User: What surface does this nanobody cover on its target, a DUF3870 domain-containing protein from Clostridium?
Target: MKKDNIFITGYAKLPKGITASQLYGGEIVIGIILNRYSSRILDAECSFVTDTAKKYAKELLVNKDLNDIDEIIADVEDNYFGMAKKSFIAVLTNCYEKYRIMVDRR
Starting nanobody: QVQLQESGGGLVQPGGSLRLSCAASGFTDSIDAMRWYRQAPGEEREFVAFINLDSDETNYADSVKGRFTISRDNGKNTLYLQMNSLKPEDTAVYFCVAQIKDSPQSWGQGTQVTVSS

Folding the sequences together gives this model.
Amino acid sequence: MKKDNIFITGYAKLPKGITASQLYGGEIVIGIILNRYSSRILDAECSFVTDTAKKYAKELLVNKDLNDIDEIIADVEDNYFGMAKKSFIAVLTNCYEKYRIMVDRR
Amino acid sequence: QVQLQESGGGLVQPGGSLRLSCAASGFTDSIDAMRWYRQAPGEEREFVAFINLDSDETNYADSVKGRFTISRDNGKNTLYLQMNSLKPEDTAVYFCVAQIKDSPQSWGQGTQVTVSS
Repeated sequence: MKKDNIFITGYAKLPKGITASQLYGGEIVIGIILNRYSSRILDAECSFVTDTAKKYAKELLVNKDLNDIDEIIADVEDNYFGMAKKSFIAVLTNCYEKYRIMVDRR
Repeated sequence: QVQLQESGGGLVQPGGSLRLSCAASGFTDSIDAMRWYRQAPGEEREFVAFINLDSDETNYADSVKGRFTISRDNGKNTLYLQMNSLKPEDTAVYFCVAQIKDSPQSWGQGTQVTVSS
């Protein structure tokens, strides 16, 4: 039975020499819960070190439409000034690509 | 390379009905799924309905279940939204959206639906 809400993950490399890279083996990870039909993000958690960064990333993503990845990336570009910004964008793009493959396969 | 054009919007009294159409042109064979969204002034865009173009699987937002029906023609070139038992809160611009294999979504220009006494 297909559930409306699904869980997907995304991964991307982190720059060497930052604390998150040392803690997570050189990768940033995100988990996203979204409605498979509307593509609306219901929850998100990114593997940033500080709770404030995790909370802010969640706030940027919740209620966004994952199929509007360019709008999400623009929002990150405009409002996220923490470390690993490029990796954050990459991990979101990875989630988008996985979601699109899943929808294409039905 | 897919163009979408909505039509069928208008002014209707509460309890009335409208049928929206969305005509697709261009490389329509690449469309995997289609959706209707709506947006009222000052509000965020809201998902309304989904259809998978191969399986005909459908899904609806809770706010419209039992009142709205998404469908398509045999050629997959026209998408419909039958809207029954319309309420003032259904007032919005309605957009059809095509999910296209390996490409960004295509959006229509929108059609206004106004439910008012």

Advisor: It covers loops around target Tyr37 and Asp68, nearby strand residues, and a helix carrying Arg100 and Asp104, with Arg106 just beyond. Numbering is sequential along each chain, without an antibody scheme. All structures and effects here come from a prediction model and may not reflect real binding. The starting nanobody is the baseline until a candidate improves on it.

User: Characterise the effect of N52E with K101S.

Advisor: Predicted binding suffers. Binder Asn52 in CDR2 rests against target Arg106, while Lys101 in CDR3 grazes target Arg100 and Asp104. The candidate has no reliable placement, so neither mutation can be singled out.

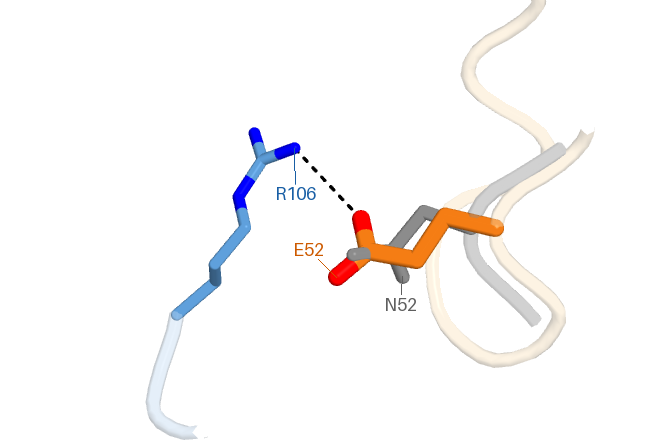
N52E near target Arg106, with the old side chain gray, the new one orange and target residues blue. In every panel, a dashed line is a polar contact in that particular model; the text follows the consensus of the predictions, so the two can differ.

User: Is D32W an improvement over the baseline?

Advisor: No, it is predicted to be on par. In CDR1, tryptophan removes a like-charge pairing with target Asp104 and lies against that residue instead, without clear benefit.

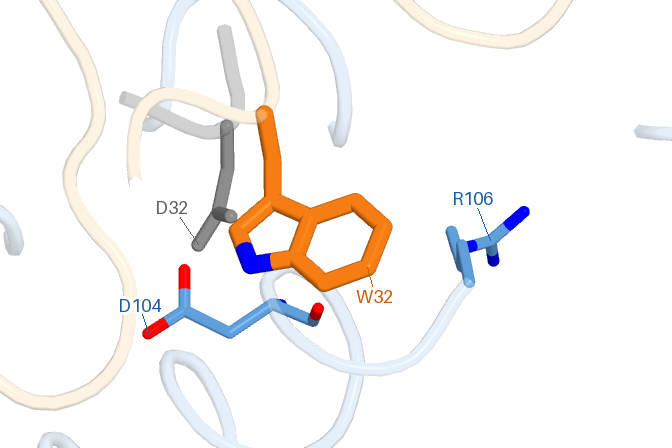
D32W with target Asp104 and Arg106.

User: If we make E57D and I100V, do we lose affinity?

Advisor: Yes, predicted affinity falls. Binder Glu57 in CDR2 forms a salt bridge with target Lys2 and a hydrogen bond with target Tyr37, while the Ile100 backbone in CDR3 bonds to target Arg100. The shorter aspartate may not reach its partners, but both residues change and the placement is uncertain.

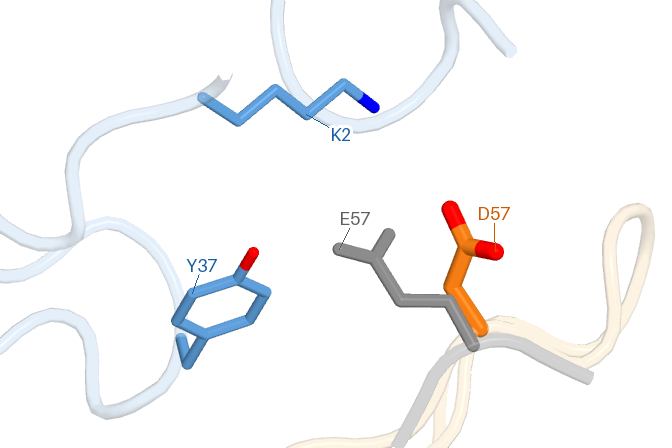
E57D with target Lys2 and Tyr37.

User: With N52Y and D102E, does the nanobody hold on as well?

Advisor: No, it is expected to hold less well. Tyrosine adds bulk where binder Asn52 meets target Arg106, and glutamate keeps CDR3's negative charge near target Asp104. With no dependable model of the complex, the cause stays open.

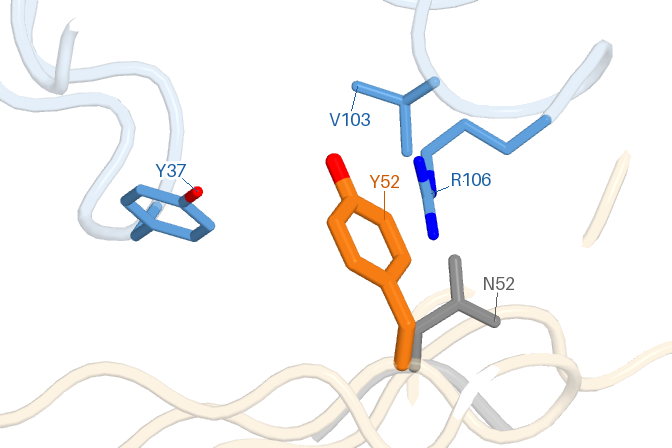
N52Y with target Tyr37, Val103 and Arg106.

User: Is Q99E with K101R a favourable change?

Advisor: No, the prediction is unfavourable, with no settled binding position. Both CDR3 residues only brush the target helix in the baseline. An added acid near target Asp104 might be unwelcome, though the pair cannot establish that.

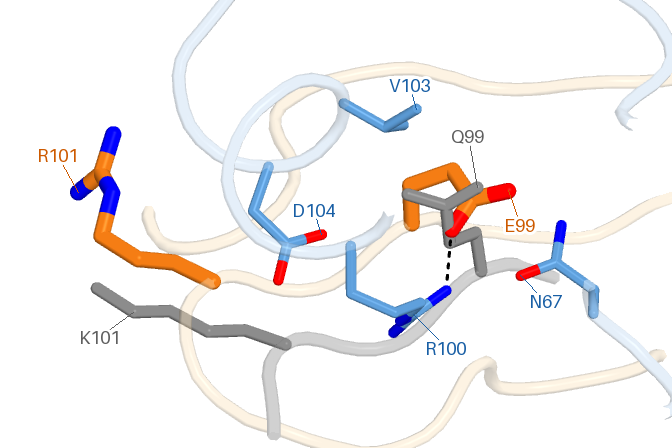
Q99E and K101R with target Asn67, Arg100, Val103 and Asp104.

User: What does D54P do to affinity?

Advisor: Nothing meaningful, by prediction. Proline in CDR2 sits against target Arg106, which the aspartate only skims, but the closer contact brings no evident gain.

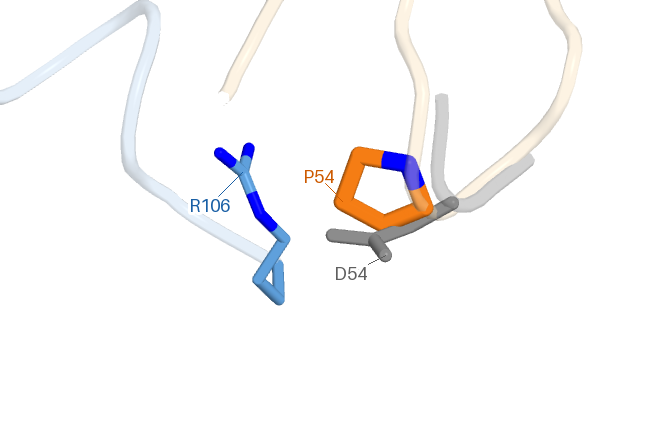
D54P with target Arg106.

User: How would you characterise Q105R?

Advisor: Predicted binding improves, and this becomes the baseline. Binder Gln105 in CDR3 leans on target Asn67 and hydrogen-bonds to Asp68. Arginine keeps the Asn67 contact and forms salt bridges with both Asp65 and Asp68, so its length and positive charge appear to suit this acidic patch.

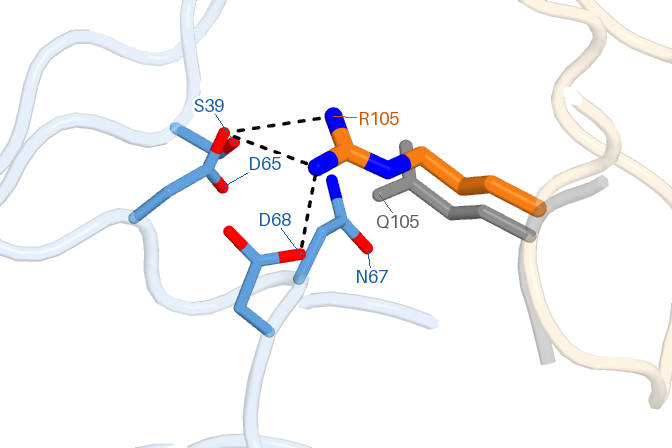
Q105R with target Asp65, Asn67 and Asp68.

User: Does D32L with A33D improve on that?

Advisor: Yes, it is a predicted improvement, and both CDR1 mutations carry forward. Binder Leu32 trades repulsion from target Asp104 for nonpolar contact with Val103, while position 33 has no stable contact before or after. Binder Gln99 also settles against Val103, and Lys101 and Asp102 gain hydrogen bonds to Asp104, although Arg35 loses one to target Tyr99. The credit belongs to the pair.

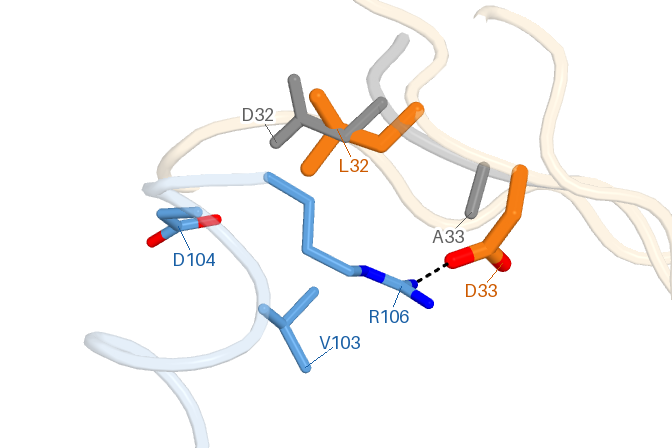
D32L and A33D with target Val103, Asp104 and Arg106.

User: Do E57M and Q99N cost affinity?

Advisor: Yes, predicted affinity falls sharply, and the placement is unreliable. Methionine cannot reproduce binder Glu57's salt bridge to target Lys2 or its hydrogen bond to target Tyr37. Asparagine shortens Gln99, which bonds to target Asn67 and touches Val103. Either could matter.

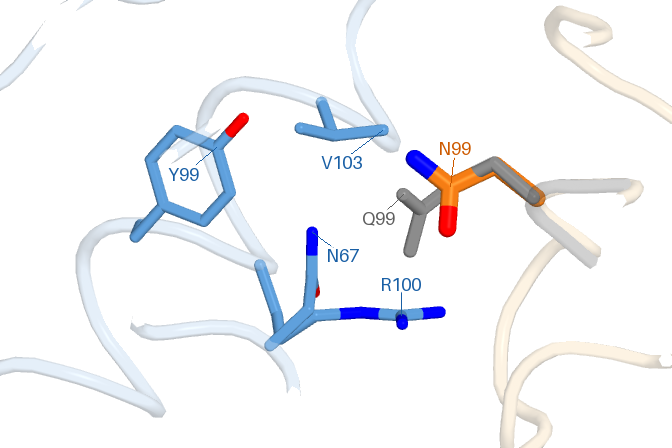
Q99N with target Asn67, Tyr99, Arg100 and Val103.

User: Does the D33G candidate hold on as well as the baseline?

Advisor: No, its modelled grip is weaker. Neither residue contacts the target consistently, but binder Leu32 shifts from target Val103 to Asp104, and Lys101 loses its bond to the Asp104 backbone. Binder Arg45 gains a backbone bond to target Arg40. Glycine may loosen CDR1, making the effect indirect.

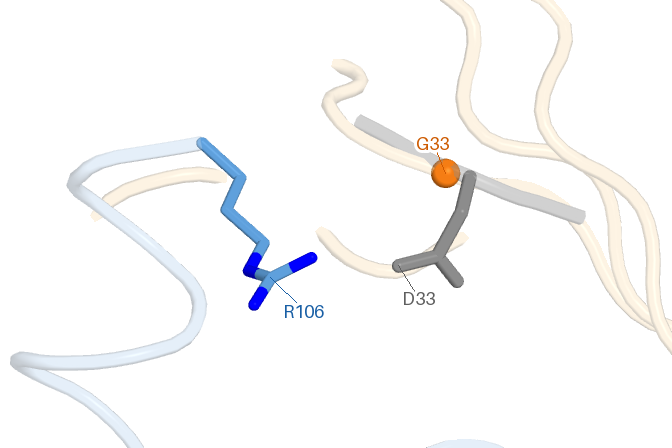
D33G with target Arg106.

User: Are K101R and D102Y favourable together?

Advisor: Yes, they are predicted to be favourable and join the baseline. Binder Arg101 keeps lysine's hydrogen bond to the target Asp104 backbone, adds one to the Arg106 backbone, and lies against Asp104. Binder Tyr102 keeps its backbone bond to Asp104 and replaces repulsion with packing. Arginine's extra hydrogen-bond donors and the removed acid may both help.

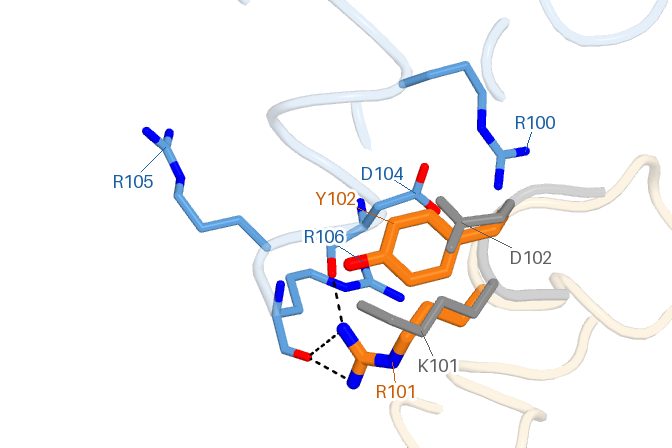
K101R and D102Y with target Arg100, Asp104 and Arg106.

User: What does N59G do to affinity?

Advisor: It greatly lowers predicted affinity. Binder Asn59 in CDR2 presses against target Tyr37, which glycine hardly reaches, and binder Tyr102 loses its backbone bond to target Asp104. Supporting that target ring seems to steady the wider interface.

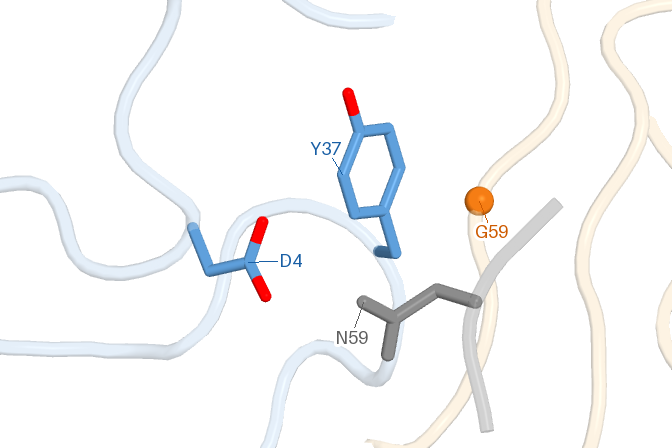
N59G with target Asp4 and Tyr37.

User: Characterise R101K combined with S103R.

Advisor: Predicted binding is essentially unaltered. Lysine gives up binder Arg101's bonds to the target backbone, while position 103 keeps its own backbone bond to target Arg100. The contacts do not explain why the loss goes unpunished.

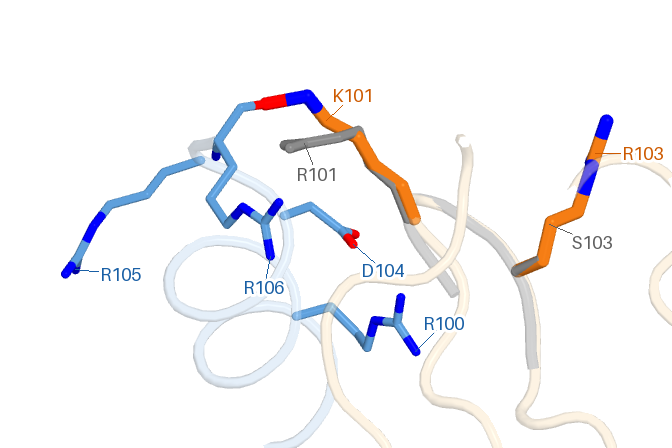
R101K and S103R with target Arg100, Asp104 and Arg106.

User: Is L53W an improvement?

Advisor: Yes, the model favours it, making it the baseline. Neither side chain at this CDR2 position steadily touches the target. Binder Leu32 gains contact with target Arg106, and Arg45 a salt bridge with target Asp68. However, binder Arg35 nears the like-charged Arg106, and binder Tyr37, Gln99 and Ile100 lose hydrogen bonds. Tryptophan may reposition the loops, but this mixed exchange offers no clear explanation.

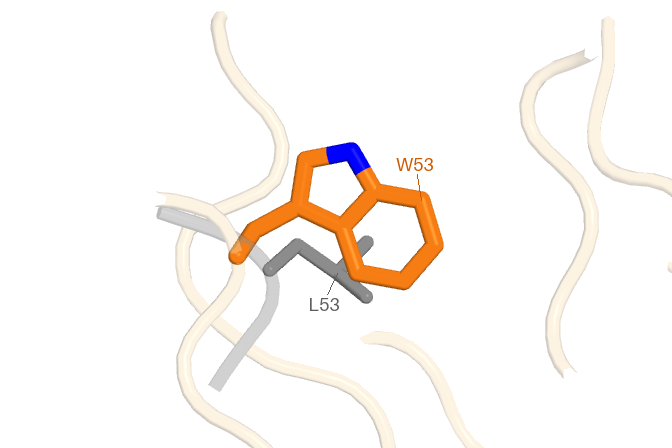
L53W, with no target residue close enough to be drawn.

User: If we make R35Y and R101K, do we lose affinity?

Advisor: Yes, expected affinity drops. Tyrosine in CDR1 removes the repulsion from target Arg106 but forfeits Arg35's bond to the target Tyr37 backbone. Lysine again loses the bonds to the target Asp104 and Arg106 backbones. Binder Leu32 and Glu57 lose some packing, though binder Tyr37 regains its bond to target Asp65. Since R101K is tolerated alongside S103R, suspicion leans toward R35Y, without proof.

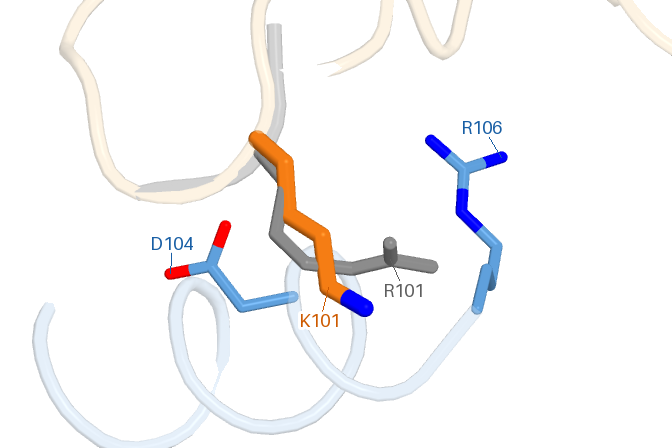
R101K with target Asp104 and Arg106.

User: Does the nanobody hold on as well with D33R and P104F?

Advisor: No, it is predicted to hold far less well, with no trustworthy placement. In this baseline, binder Asp33 forms a salt bridge with target Arg106, so arginine would plausibly turn attraction into repulsion. Replacing binder Pro104, which skims target Arg100, could also reshape CDR3.

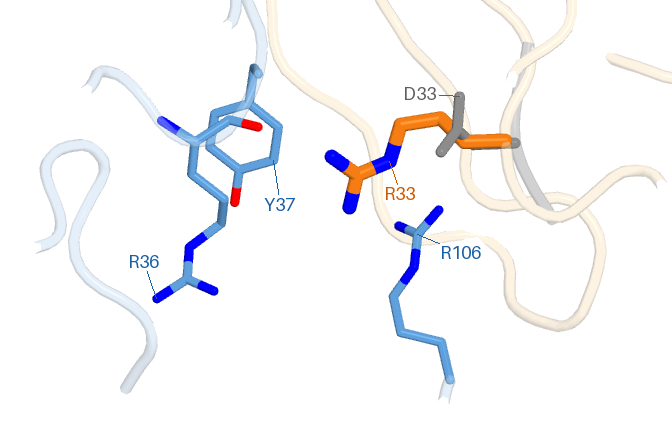
D33R laid onto the baseline's pose, with target Arg36, Tyr37 and Arg106.

User: Is F50V favourable?

Advisor: No, the prediction is strongly unfavourable. Valine in CDR2 still touches target Tyr37, but binder Glu57 loses its contacts with target Lys2 and its hydrogen bond to that tyrosine. Binder Ile100 regaining its backbone bond to target Arg100 does not compensate. The large phenylalanine ring probably keeps this cluster aligned.

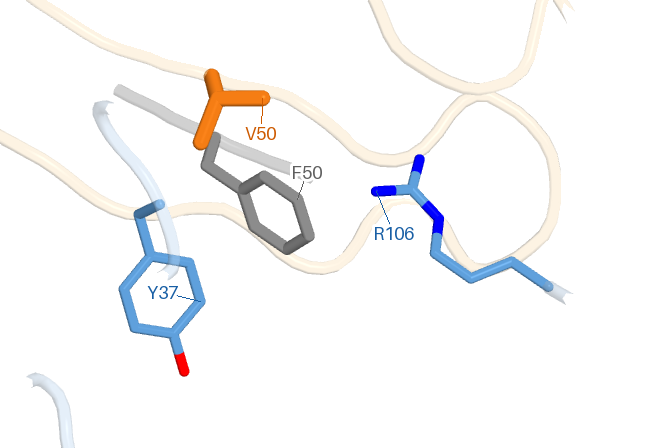
F50V with target Tyr37 and Arg106.

User: What does S103N do to affinity?

Advisor: Predicted affinity holds steady. Binder position 103 bonds to target Arg100 through its backbone, which serine, arginine and asparagine all provide.

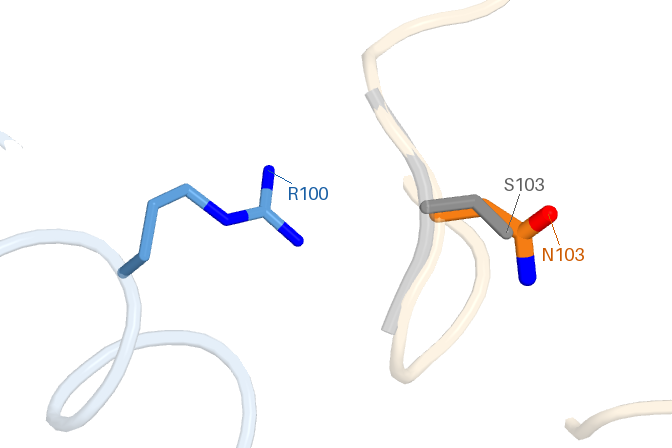
S103N with target Arg100.

User: Which design is best overall, and what does this target want?

Advisor: The best carries D32L, A33D, L53W, K101R, D102Y and Q105R. It is predicted to bind far better than the start, with a confidently modelled interface.
Final nanobody: QVQLQESGGGLVQPGGSLRLSCAASGFTDSILDMRWYRQAPGEEREFVAFINWDSDETNYADSVKGRFTISRDNGKNTLYLQMNSLKPEDTAVYFCVAQIRYSPRSWGQGTQVTVSS

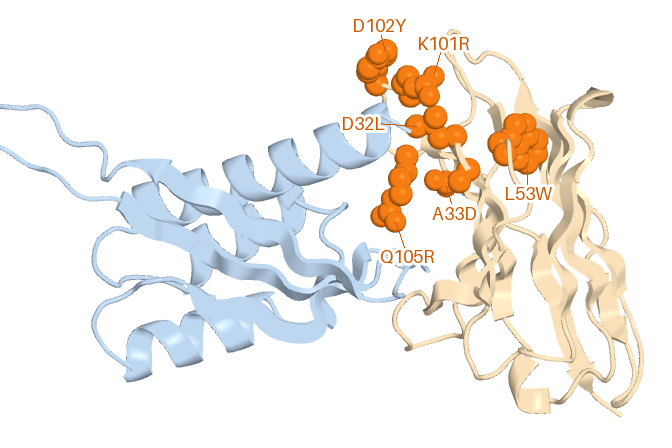
The final complex, with the target pale blue, the binder pale orange and the side chains that differ from the start as orange spheres.

The predictions favour enclosing target Tyr37 with binder Phe47, Phe50, Glu57 and Asn59, with Arg35 bonding to its backbone and Glu57 reaching target Lys2. They also favour long positive side chains at the acidic patch: binder Arg105 meets target Asp65 and Asp68, and framework Arg45 shares Asp68.

Around the helix end, they favour nonpolar Leu32 against target Val103, acidic Asp33 opposite target Arg106, and Arg101 with Tyr102 at target Asp104, though these arrive in pairs. Binder Trp53 appears to help indirectly, while positions 54 and 103 tolerate the changes tried.

The clearest things to avoid are a smaller side chain at binder position 50 or 59 and glycine at 33. Placing like charges opposite target Asp104 or Arg106, or altering binder Asn52, Glu57 or Gln99, also looks risky, but that evidence comes from combined mutations.